# Mutating a minibinder against a bacterial phage tail assembly protein

The target is a phage tail assembly protein from bacteria.

Target sequence: MIFNREFEFTLPRGFIDSQGKVHRKGLMRLATAADEVVPMRDFRAQQNPAYLPVLVLARVIVRLGELPEINAGVIENLFTADMAFLQDMYRRINEMAGEPVVNGVCPQCGCHHRIPLDFNDLKTFS

Starting binder sequence: RRAAEFVLQIMRNYMRFLANALRAELRGEDDEDIRFLREAFGVDDDGTFREKLREEYRRILRFYLAAERRYLRQ

Predicted starting complex, target first:
């Protein structure tokens, strides 16, 4: 990307580092395709999809307080309120005019599902 | 829950990305996303690349439908 916009945030509780310092203010940038594709292919996320938010957030958080590095370990140790806040923010800033989905009926189970709009255009996947 | 919605959103985005790439590949378009996926899959051959795209889409769709049923319960 030529330019990537950054958004300020203040965590509800804050990350407490090993020295007891609380880091609340930070920056999140817009996600690129790689920020989602790379975590989707990570074996940790494949074993446990709940780890996906940890991996994605670790890539897009540019700054949190005065921490020298933001990695999965930092994200893993956030309070649940802070994790929920960041997940909501991520969804909000990366929304691209709403996600085009339709309700479809799975032929295998007969249940209604929200699926991407492009799914019906993919006869080559049948 | 919010965590489940986050995961499902990412899976939908990935499926859309794969679908768009396959459609572009079949139309013979030169696309930055196609080049990215070829590198990520480690594949240079067109026939193999198209099959990898189909396999990955089917894999993610299976997980998505199972996760949607389990986490968002209808």
């Amino acid at each position: 990307m030529i330019f990537n916009r950054e958004f300020e945030f203040t965590l509800p509780r804050g990350f407490i580092d090993s020295q007891g310092k609380v880091h609340r203010k930070g920056l999140m940038r817009l996600a690129t395709a790689a920020d989602e594709v790379v975590p989707m292919r990570d074996f940790r996320a494949q074993q446990n999809p709940a780890y996906l938010p940890v991996l994605v957030l670790a890539r897009v958080i540019v700054r949190l307080g005065e921490l020298p590095e933001i990695n999965a370990g930092v994200i893993e140790n956030l309070f649940t309120a802070d994790m929920a806040f960041l997940q909501d923010m991520y969804r909000r800033i990366n929304e691209m005019a709403g996600e085009p989905v339709v309700n479809g009926v799975c032929p295998q189970c007969g249940c209604h599902h929200r699926i991407p709009l492009d799914f019906n255009d993919l006869k080559t996947f049948s | 829950r919010r965590a489940a919605e986050f995961v499902l959103q990412i899976m939908r985005n990935y499926m859309r990305f794969l679908a768009n790439a396959l459609r572009a590949e079949l139309r013979g378009e030169d696309d930055e996303d196609i080049r990215f996926l070829r590198e990520a899959f480690g594949v240079d051959d067109d026939g193999t690349f198209r099959e990898k795209l189909r396999e990955e889409y089917r894999r993610i769709l299976r997980f998505y439908l199972a996760a949607e049923r389990r986490y968002l319960r209808q």

All structures and effects on binding described here are computed predictions, not measurements.

## R12H and R54H

What happens when histidine replaces the binder's Arg12 in helix 1 and Arg54 in helix 3?

The pair is expected to reduce affinity, so the starting design remains the current lead. Position 12 sheds a positive charge near target Arg114 but stops packing against target Pro116. Position 54 trades a hydrogen bond to the target's Thr124 backbone for contact with its Leu122, which binder Tyr57 loses. These losses may outweigh any relief from repulsion.

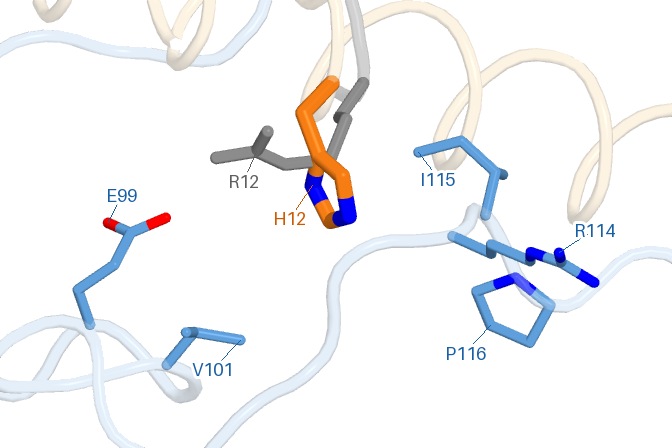
R12H, with the old side chain gray, the new one orange, and target Glu99, Val101, Arg114, Ile115 and Pro116 blue. The close-ups each come from a single predicted structure, whose polar contacts are dashed; only those that persist from model to model count as bonds in the text.

## I10S

How does serine compare with Ile10 in the binder's first helix?

Predicted affinity falls, and the candidate is dropped. Isoleucine nestles among target Glu36, Met40, Leu52 and Tyr90, whereas serine only grazes the first three, and the binder shifts. A small polar side chain probably leaves this largely hydrophobic site underfilled.

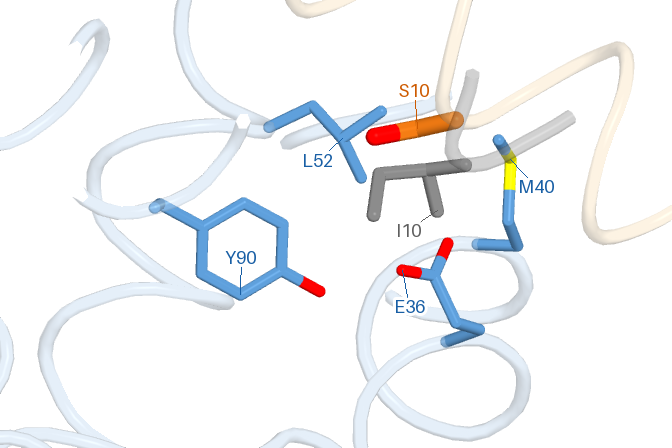
I10S among target Glu36, Met40, Leu52 and Tyr90.

## A3T and F17I

What comes of changing Ala3 to threonine and Phe17 to isoleucine, both in binder helix 1?

This candidate is expected to enhance affinity and becomes the current lead. Alanine hardly reaches target Gln87, while Thr3 hydrogen-bonds to it and rests against target Ala50 and Pro53. Ile17 covers target Ala33 and Val37 as phenylalanine does, and binder Arg2 gains packing with target Asp88. The threonine contacts offer a plausible explanation, but neither mutation is tested alone.

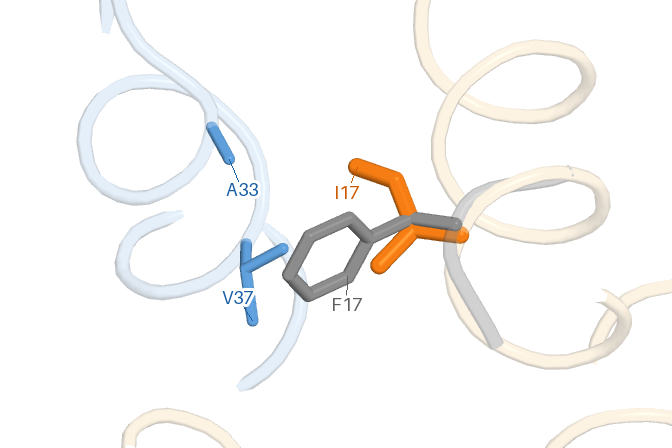
F17I beside target Ala33 and Val37.

## F6Y and Q74F

What if binder Phe6 in helix 1 becomes tyrosine and the terminal Gln74 becomes phenylalanine?

A large reduction in affinity is expected, and neither mutation is kept. In the current lead, Phe6 lies against target Pro53, Val56, Gln87 and Tyr90, while Gln74 has no lasting contact. The candidate cannot be placed reliably on the target, so its contacts are unknown. Tyrosine's added hydroxyl may fit poorly in the site around Phe6.

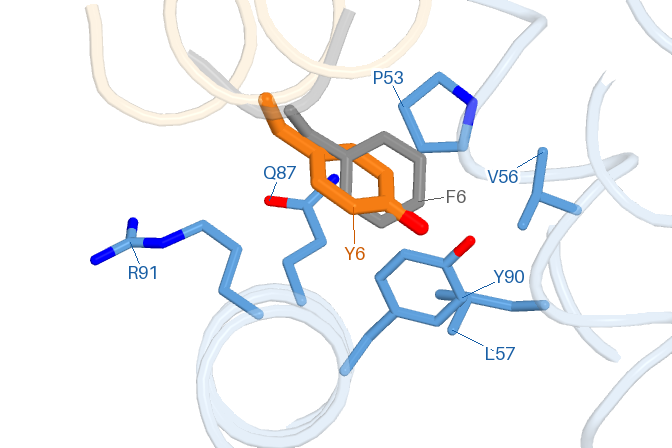
F6Y with target Pro53, Val56, Leu57, Gln87, Tyr90 and Arg91.

## M11L and R59V

How does the binder fare with leucine for Met11 in helix 1 and valine for Arg59 in helix 3?

Together they are expected to reduce affinity sharply, so the current lead stands. Leu11 still meets target Met40, while Val59 loses arginine's faint contact with target Met40 and Gln46. The binder moves, and its Tyr64 loses a hydrogen bond to the target's Arg114 backbone. These modest changes do not readily explain so large a drop.

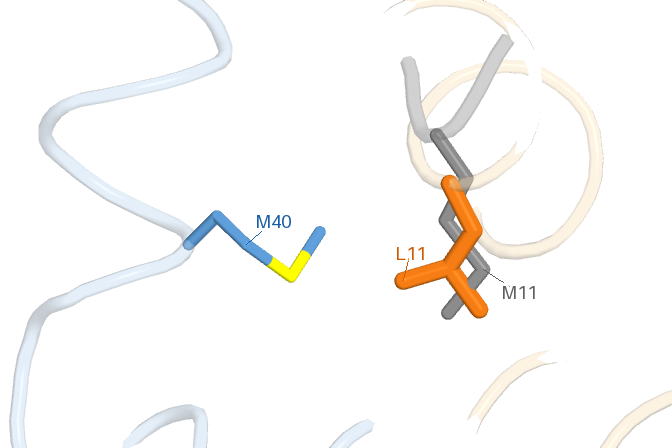
M11L next to target Met40.

## N13R

What does arginine do in place of Asn13 in binder helix 1?

Expected affinity stays about level, and asparagine is retained. A hydrogen bond to target Glu36 becomes a salt bridge with added packing. Meanwhile, binder Arg54 loses contact with target Phe125, and binder Tyr64 loses its bond to the target's Arg114 backbone. The gains and losses may cancel.

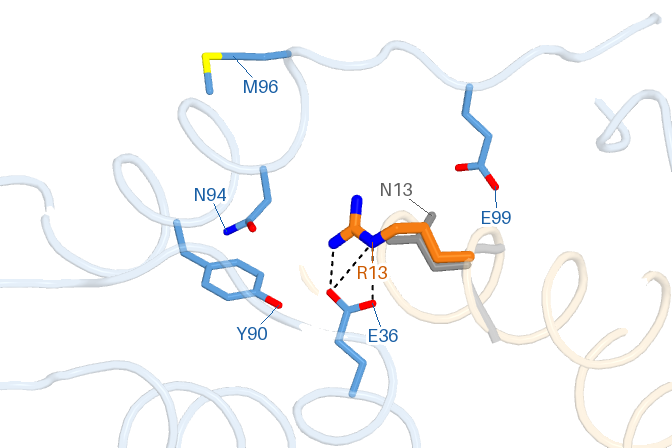
N13R near target Glu36, Tyr90, Asn94, Met96 and Glu99.

## F6Y and L22I

What follows when tyrosine at binder position 6 is paired with isoleucine for Leu22, farther along helix 1?

Modelled affinity drops steeply, and the pair is discarded. No reliable bound arrangement emerges to show what becomes of the Phe6 contacts or of Leu22's contact with target Phe125. F6Y is the likely culprit because both candidates carrying it behave this way, although it never appears alone.

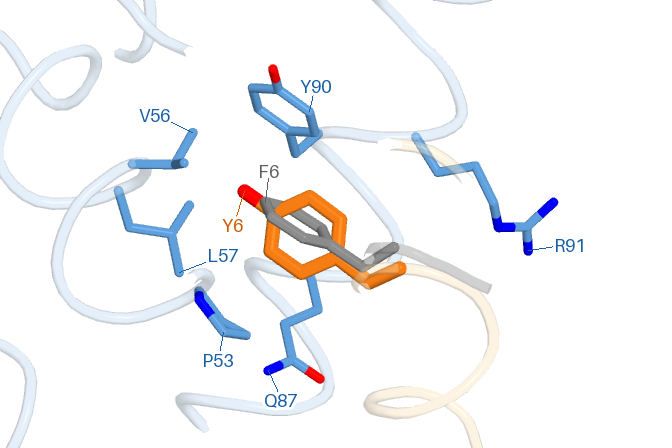
F6Y amid target Pro53, Val56, Leu57, Gln87, Tyr90 and Arg91.

## N13V and Q74E

What is the effect of valine for binder Asn13 and glutamate for the terminal Gln74?

The combination is expected to reduce affinity and is not carried forward. Val13 touches target Glu36, but its side chain cannot hydrogen-bond as asparagine's does. Position 74 still has no stable partner, and binder Leu65 loses contact with target His113. Since arginine is tolerated at position 13, the target's Glu36 may prefer a hydrogen-bond donor there, though Q74E could also contribute.

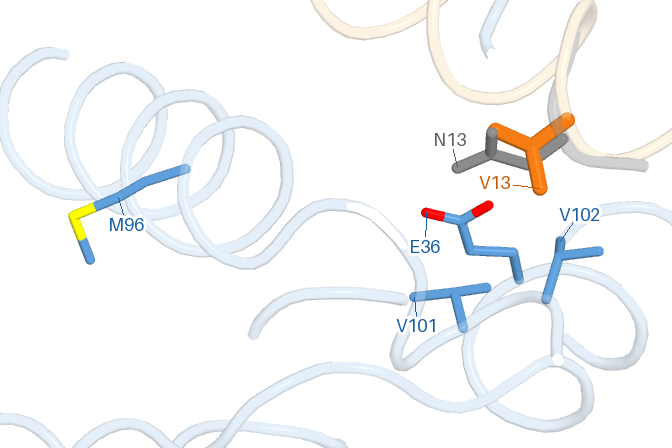
N13V with target Glu36, Met96, Val101 and Val102.

## E68N

How does neutral asparagine compare with Glu68 in binder helix 3?

Little change in affinity is predicted, and the current lead stays. The hydrogen bond to target His113 disappears, the binder shifts, and its Leu65 also leaves that histidine. This suggests that the contacts with His113 contribute little.

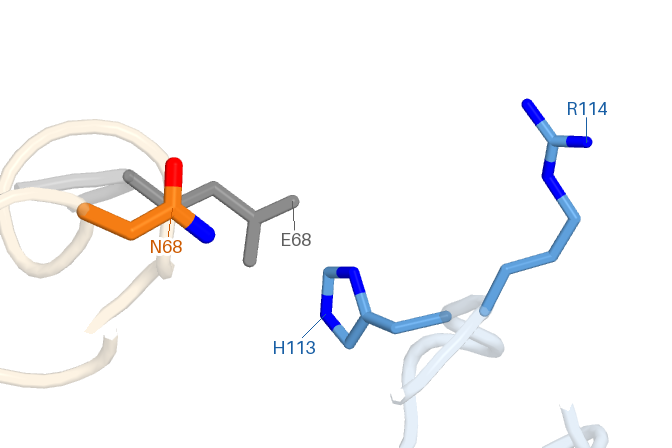
E68N near target His113 and Arg114.

## E68K

What if lysine reverses the charge of binder Glu68?

Affinity is again expected to be about the same, so glutamate remains. Lys68 finds no stable replacement for the bond to target His113. Binder Leu22, Tyr64 and Leu65 also lose interactions with target Phe125, Arg114 and His113, respectively. The charge at this position appears to matter little.

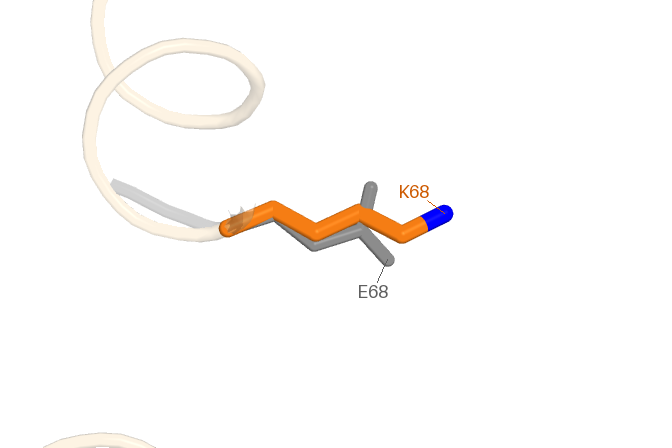
E68K, with the old binder overlaid on the new pose and no target residue near enough to draw.

## F41Q

What happens when glutamine replaces Phe41 in binder helix 2?

This mutation is expected to reduce affinity and is set aside. The phenyl ring lies against target Arg41, which glutamine only brushes. An aromatic face can suit arginine's flat, charged group, and new packing between binder Glu5 and target Arg91 apparently does not compensate.

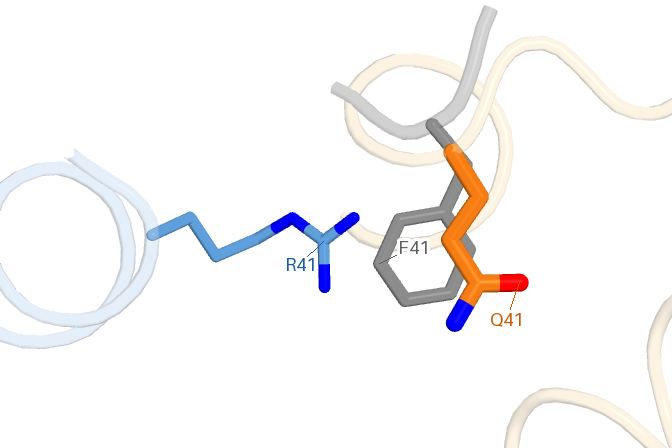
F41Q beside target Arg41.

## V7W and R12Q

How does binder helix 1 respond to tryptophan for Val7 and glutamine for Arg12?

Lower affinity is predicted, leaving the current lead in place. Trp7 keeps valine's contacts with target Pro49 and Leu52 and adds Pro53. Gln12 exchanges packing on target Pro116 for a hydrogen bond to the target's Arg114 backbone. Although binder Arg59 gains contact with target Gln46, binder Arg2 loses packing with target Ala84 and Asp88, as does Thr3 with target Ala50. The bulky ring may displace the start of the helix, but its effect is not isolated.

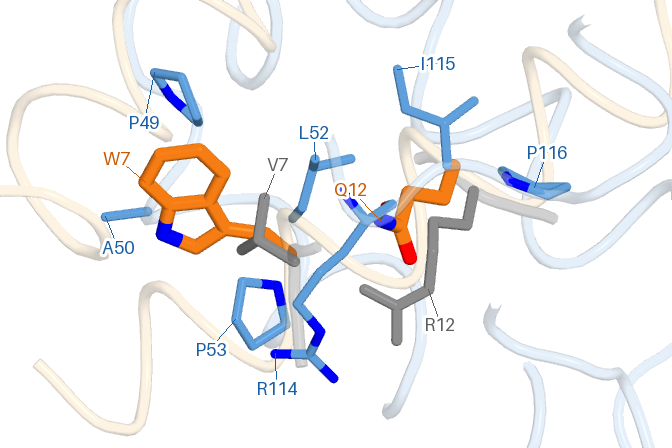
V7W and R12Q with target Pro49, Ala50, Leu52, Pro53, Arg114, Ile115 and Pro116.

## Y57W and Y64W

What do tryptophans do in place of Tyr57 and Tyr64 in binder helix 3?

They are expected to reduce affinity, so both tyrosines stay. Trp57 retains contact with target Leu122 and also lies against Phe125, but Trp64 gives up tyrosine's packing and hydrogen bond with target Arg114. The binder shifts, bringing its Phe63 onto target Pro49 and its Leu65 off target His113. Either larger ring could be responsible.

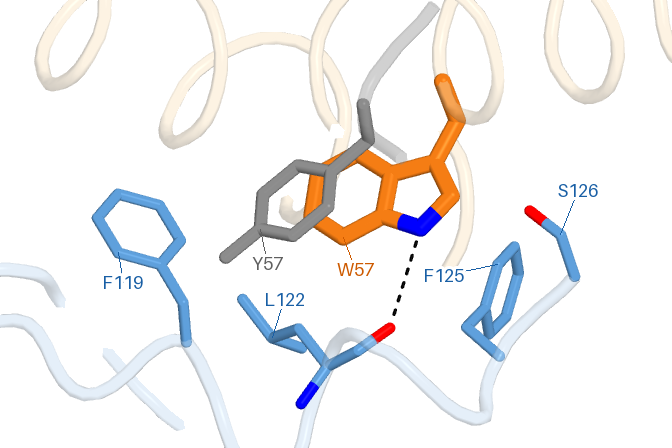
Y57W among target Phe119, Leu122, Phe125 and Ser126.

## E68D

What results from shortening binder Glu68 to aspartate?

Predicted affinity is essentially unchanged, and the mutation is not adopted. The hydrogen bond to target His113 is lost, as is binder Tyr64's bond to target Arg114, while binder Glu5 gains packing with target Arg91. Like asparagine and lysine, aspartate suggests that the His113 bond is dispensable.

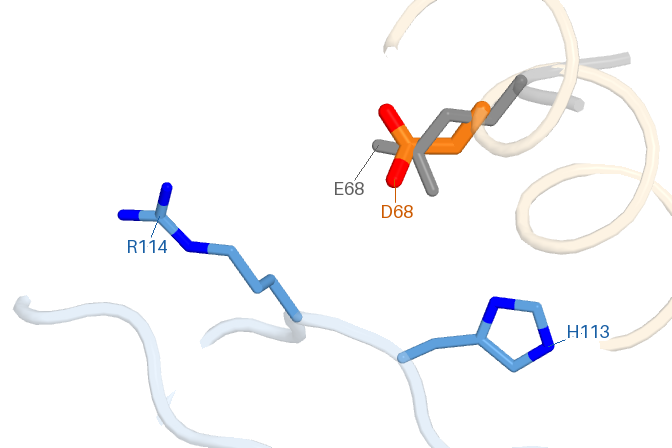
E68D near target His113 and Arg114.

## F63R

How does arginine compare with Phe63 in binder helix 3?

It is expected to enhance affinity, making this candidate the current lead. Phenylalanine has no consistent target contact, while arginine lightly touches target Gln46 and Pro49. Binder Glu5 gains packing with target Arg91, but binder Ile60 and Leu65 lose it with target Met40 and His113, respectively. A charged side chain may suit this peripheral position, though the contacts do not clearly explain the gain.

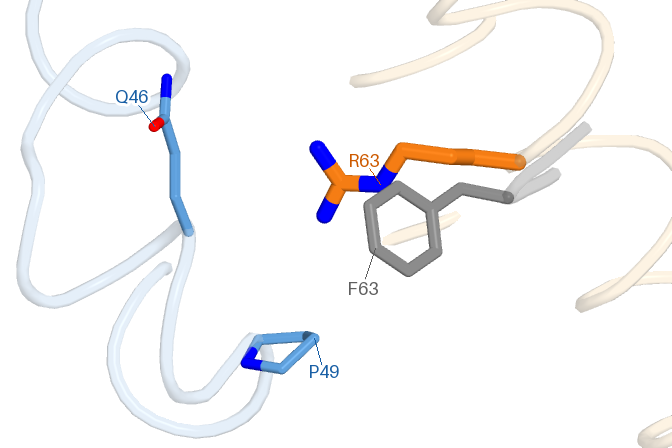
F63R beside target Gln46 and Pro49.

## M15L and F36L

What if leucine replaces both Met15 in binder helix 1 and Phe36 in helix 2?

Expected affinity rises, and both mutations join the current lead. Leu15 loses methionine's slight contact with target Pro116 and Leu117. Leu36 keeps target Ala34 and Val37 as partners and swaps Val38 for Ala33.

The binder resettles, with its Leu22 against target Leu122 and its Leu37 against target Val37. There are apparent costs: binder Arg59 approaches the like-charged target Arg41, binder Ala40 loses a backbone hydrogen bond to that arginine, and binder Tyr57 leaves target Phe125. A closer hydrophobic fit may outweigh these, though neither mutation can be credited alone.

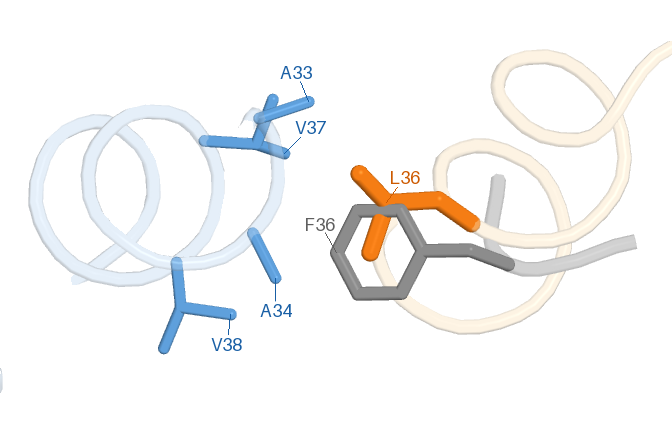
F36L with target Ala33, Ala34, Val37 and Val38.

## R2I and A67F

What comes of isoleucine for Arg2 in binder helix 1 and phenylalanine for Ala67 in helix 3?

No appreciable change in affinity is expected, so the current lead holds. Ile2 trades the salt bridge and packing with target Asp88 for contact with target Ala84 and Gln87. Phe67 reaches target Pro49, unlike alanine, and binder Met11 meets it too. The added packing may offset the lost charge pair.

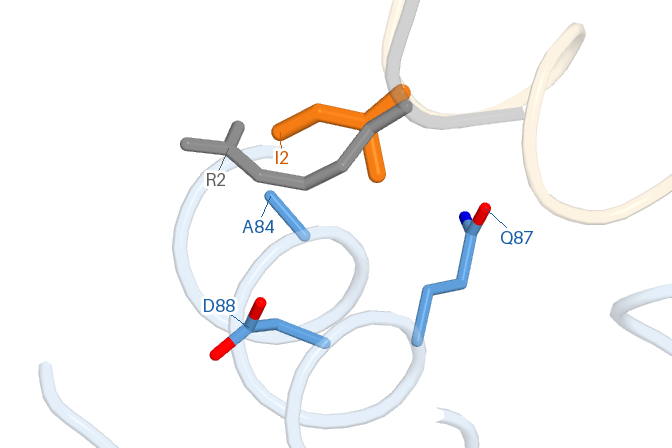
R2I near target Ala84, Gln87 and Asp88.

## The design with A3T, M15L, F17I, F36L and F63R

The best design overall carries these five mutations. Its interface is modelled with confidence, and its predicted affinity is far higher than the starting design's.

Final binder sequence: RRTAEFVLQIMRNYLRILANALRAELRGEDDEDIRLLREAFGVDDDGTFREKLREEYRRILRRYLAAERRYLRQ

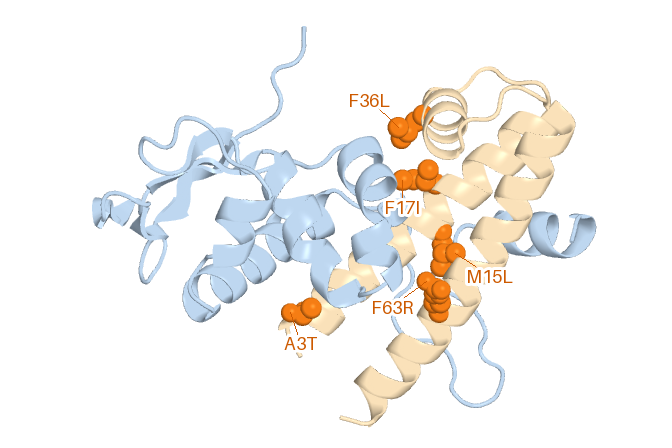
The final complex, with the target pale blue, the binder pale orange and the mutated side chains as orange spheres.

## What does this target want from a binder?

The predictions favor a hydrophobic face on binder helix 1, with Phe6, Val7, Ile10, Met11, Tyr14 and Ile17 covering the target surface around Val37, Met40, Leu52, Pro53 and Tyr90. Polar partners border it: binder Thr3 for target Gln87, binder Glu5 for target Arg91, and a hydrogen-bond donor at position 13 for target Glu36.

In binder helix 2, the favored design places leucines at 36 and 37 against target Val37 and an aromatic ring at 41 against target Arg41. Binder Leu22 and Tyr57 cover target Leu122. In helix 3, arginine is preferred to phenylalanine at 63, while 68 tolerates neutral, positive and negative polar side chains.

The predictions argue against serine at binder position 10 and glutamine at 41. Less certainly, because the mutations come in pairs, they also disfavor tyrosine at 6, M11L with R59V, replacing Arg12, and tryptophan at 7, 57 or 64.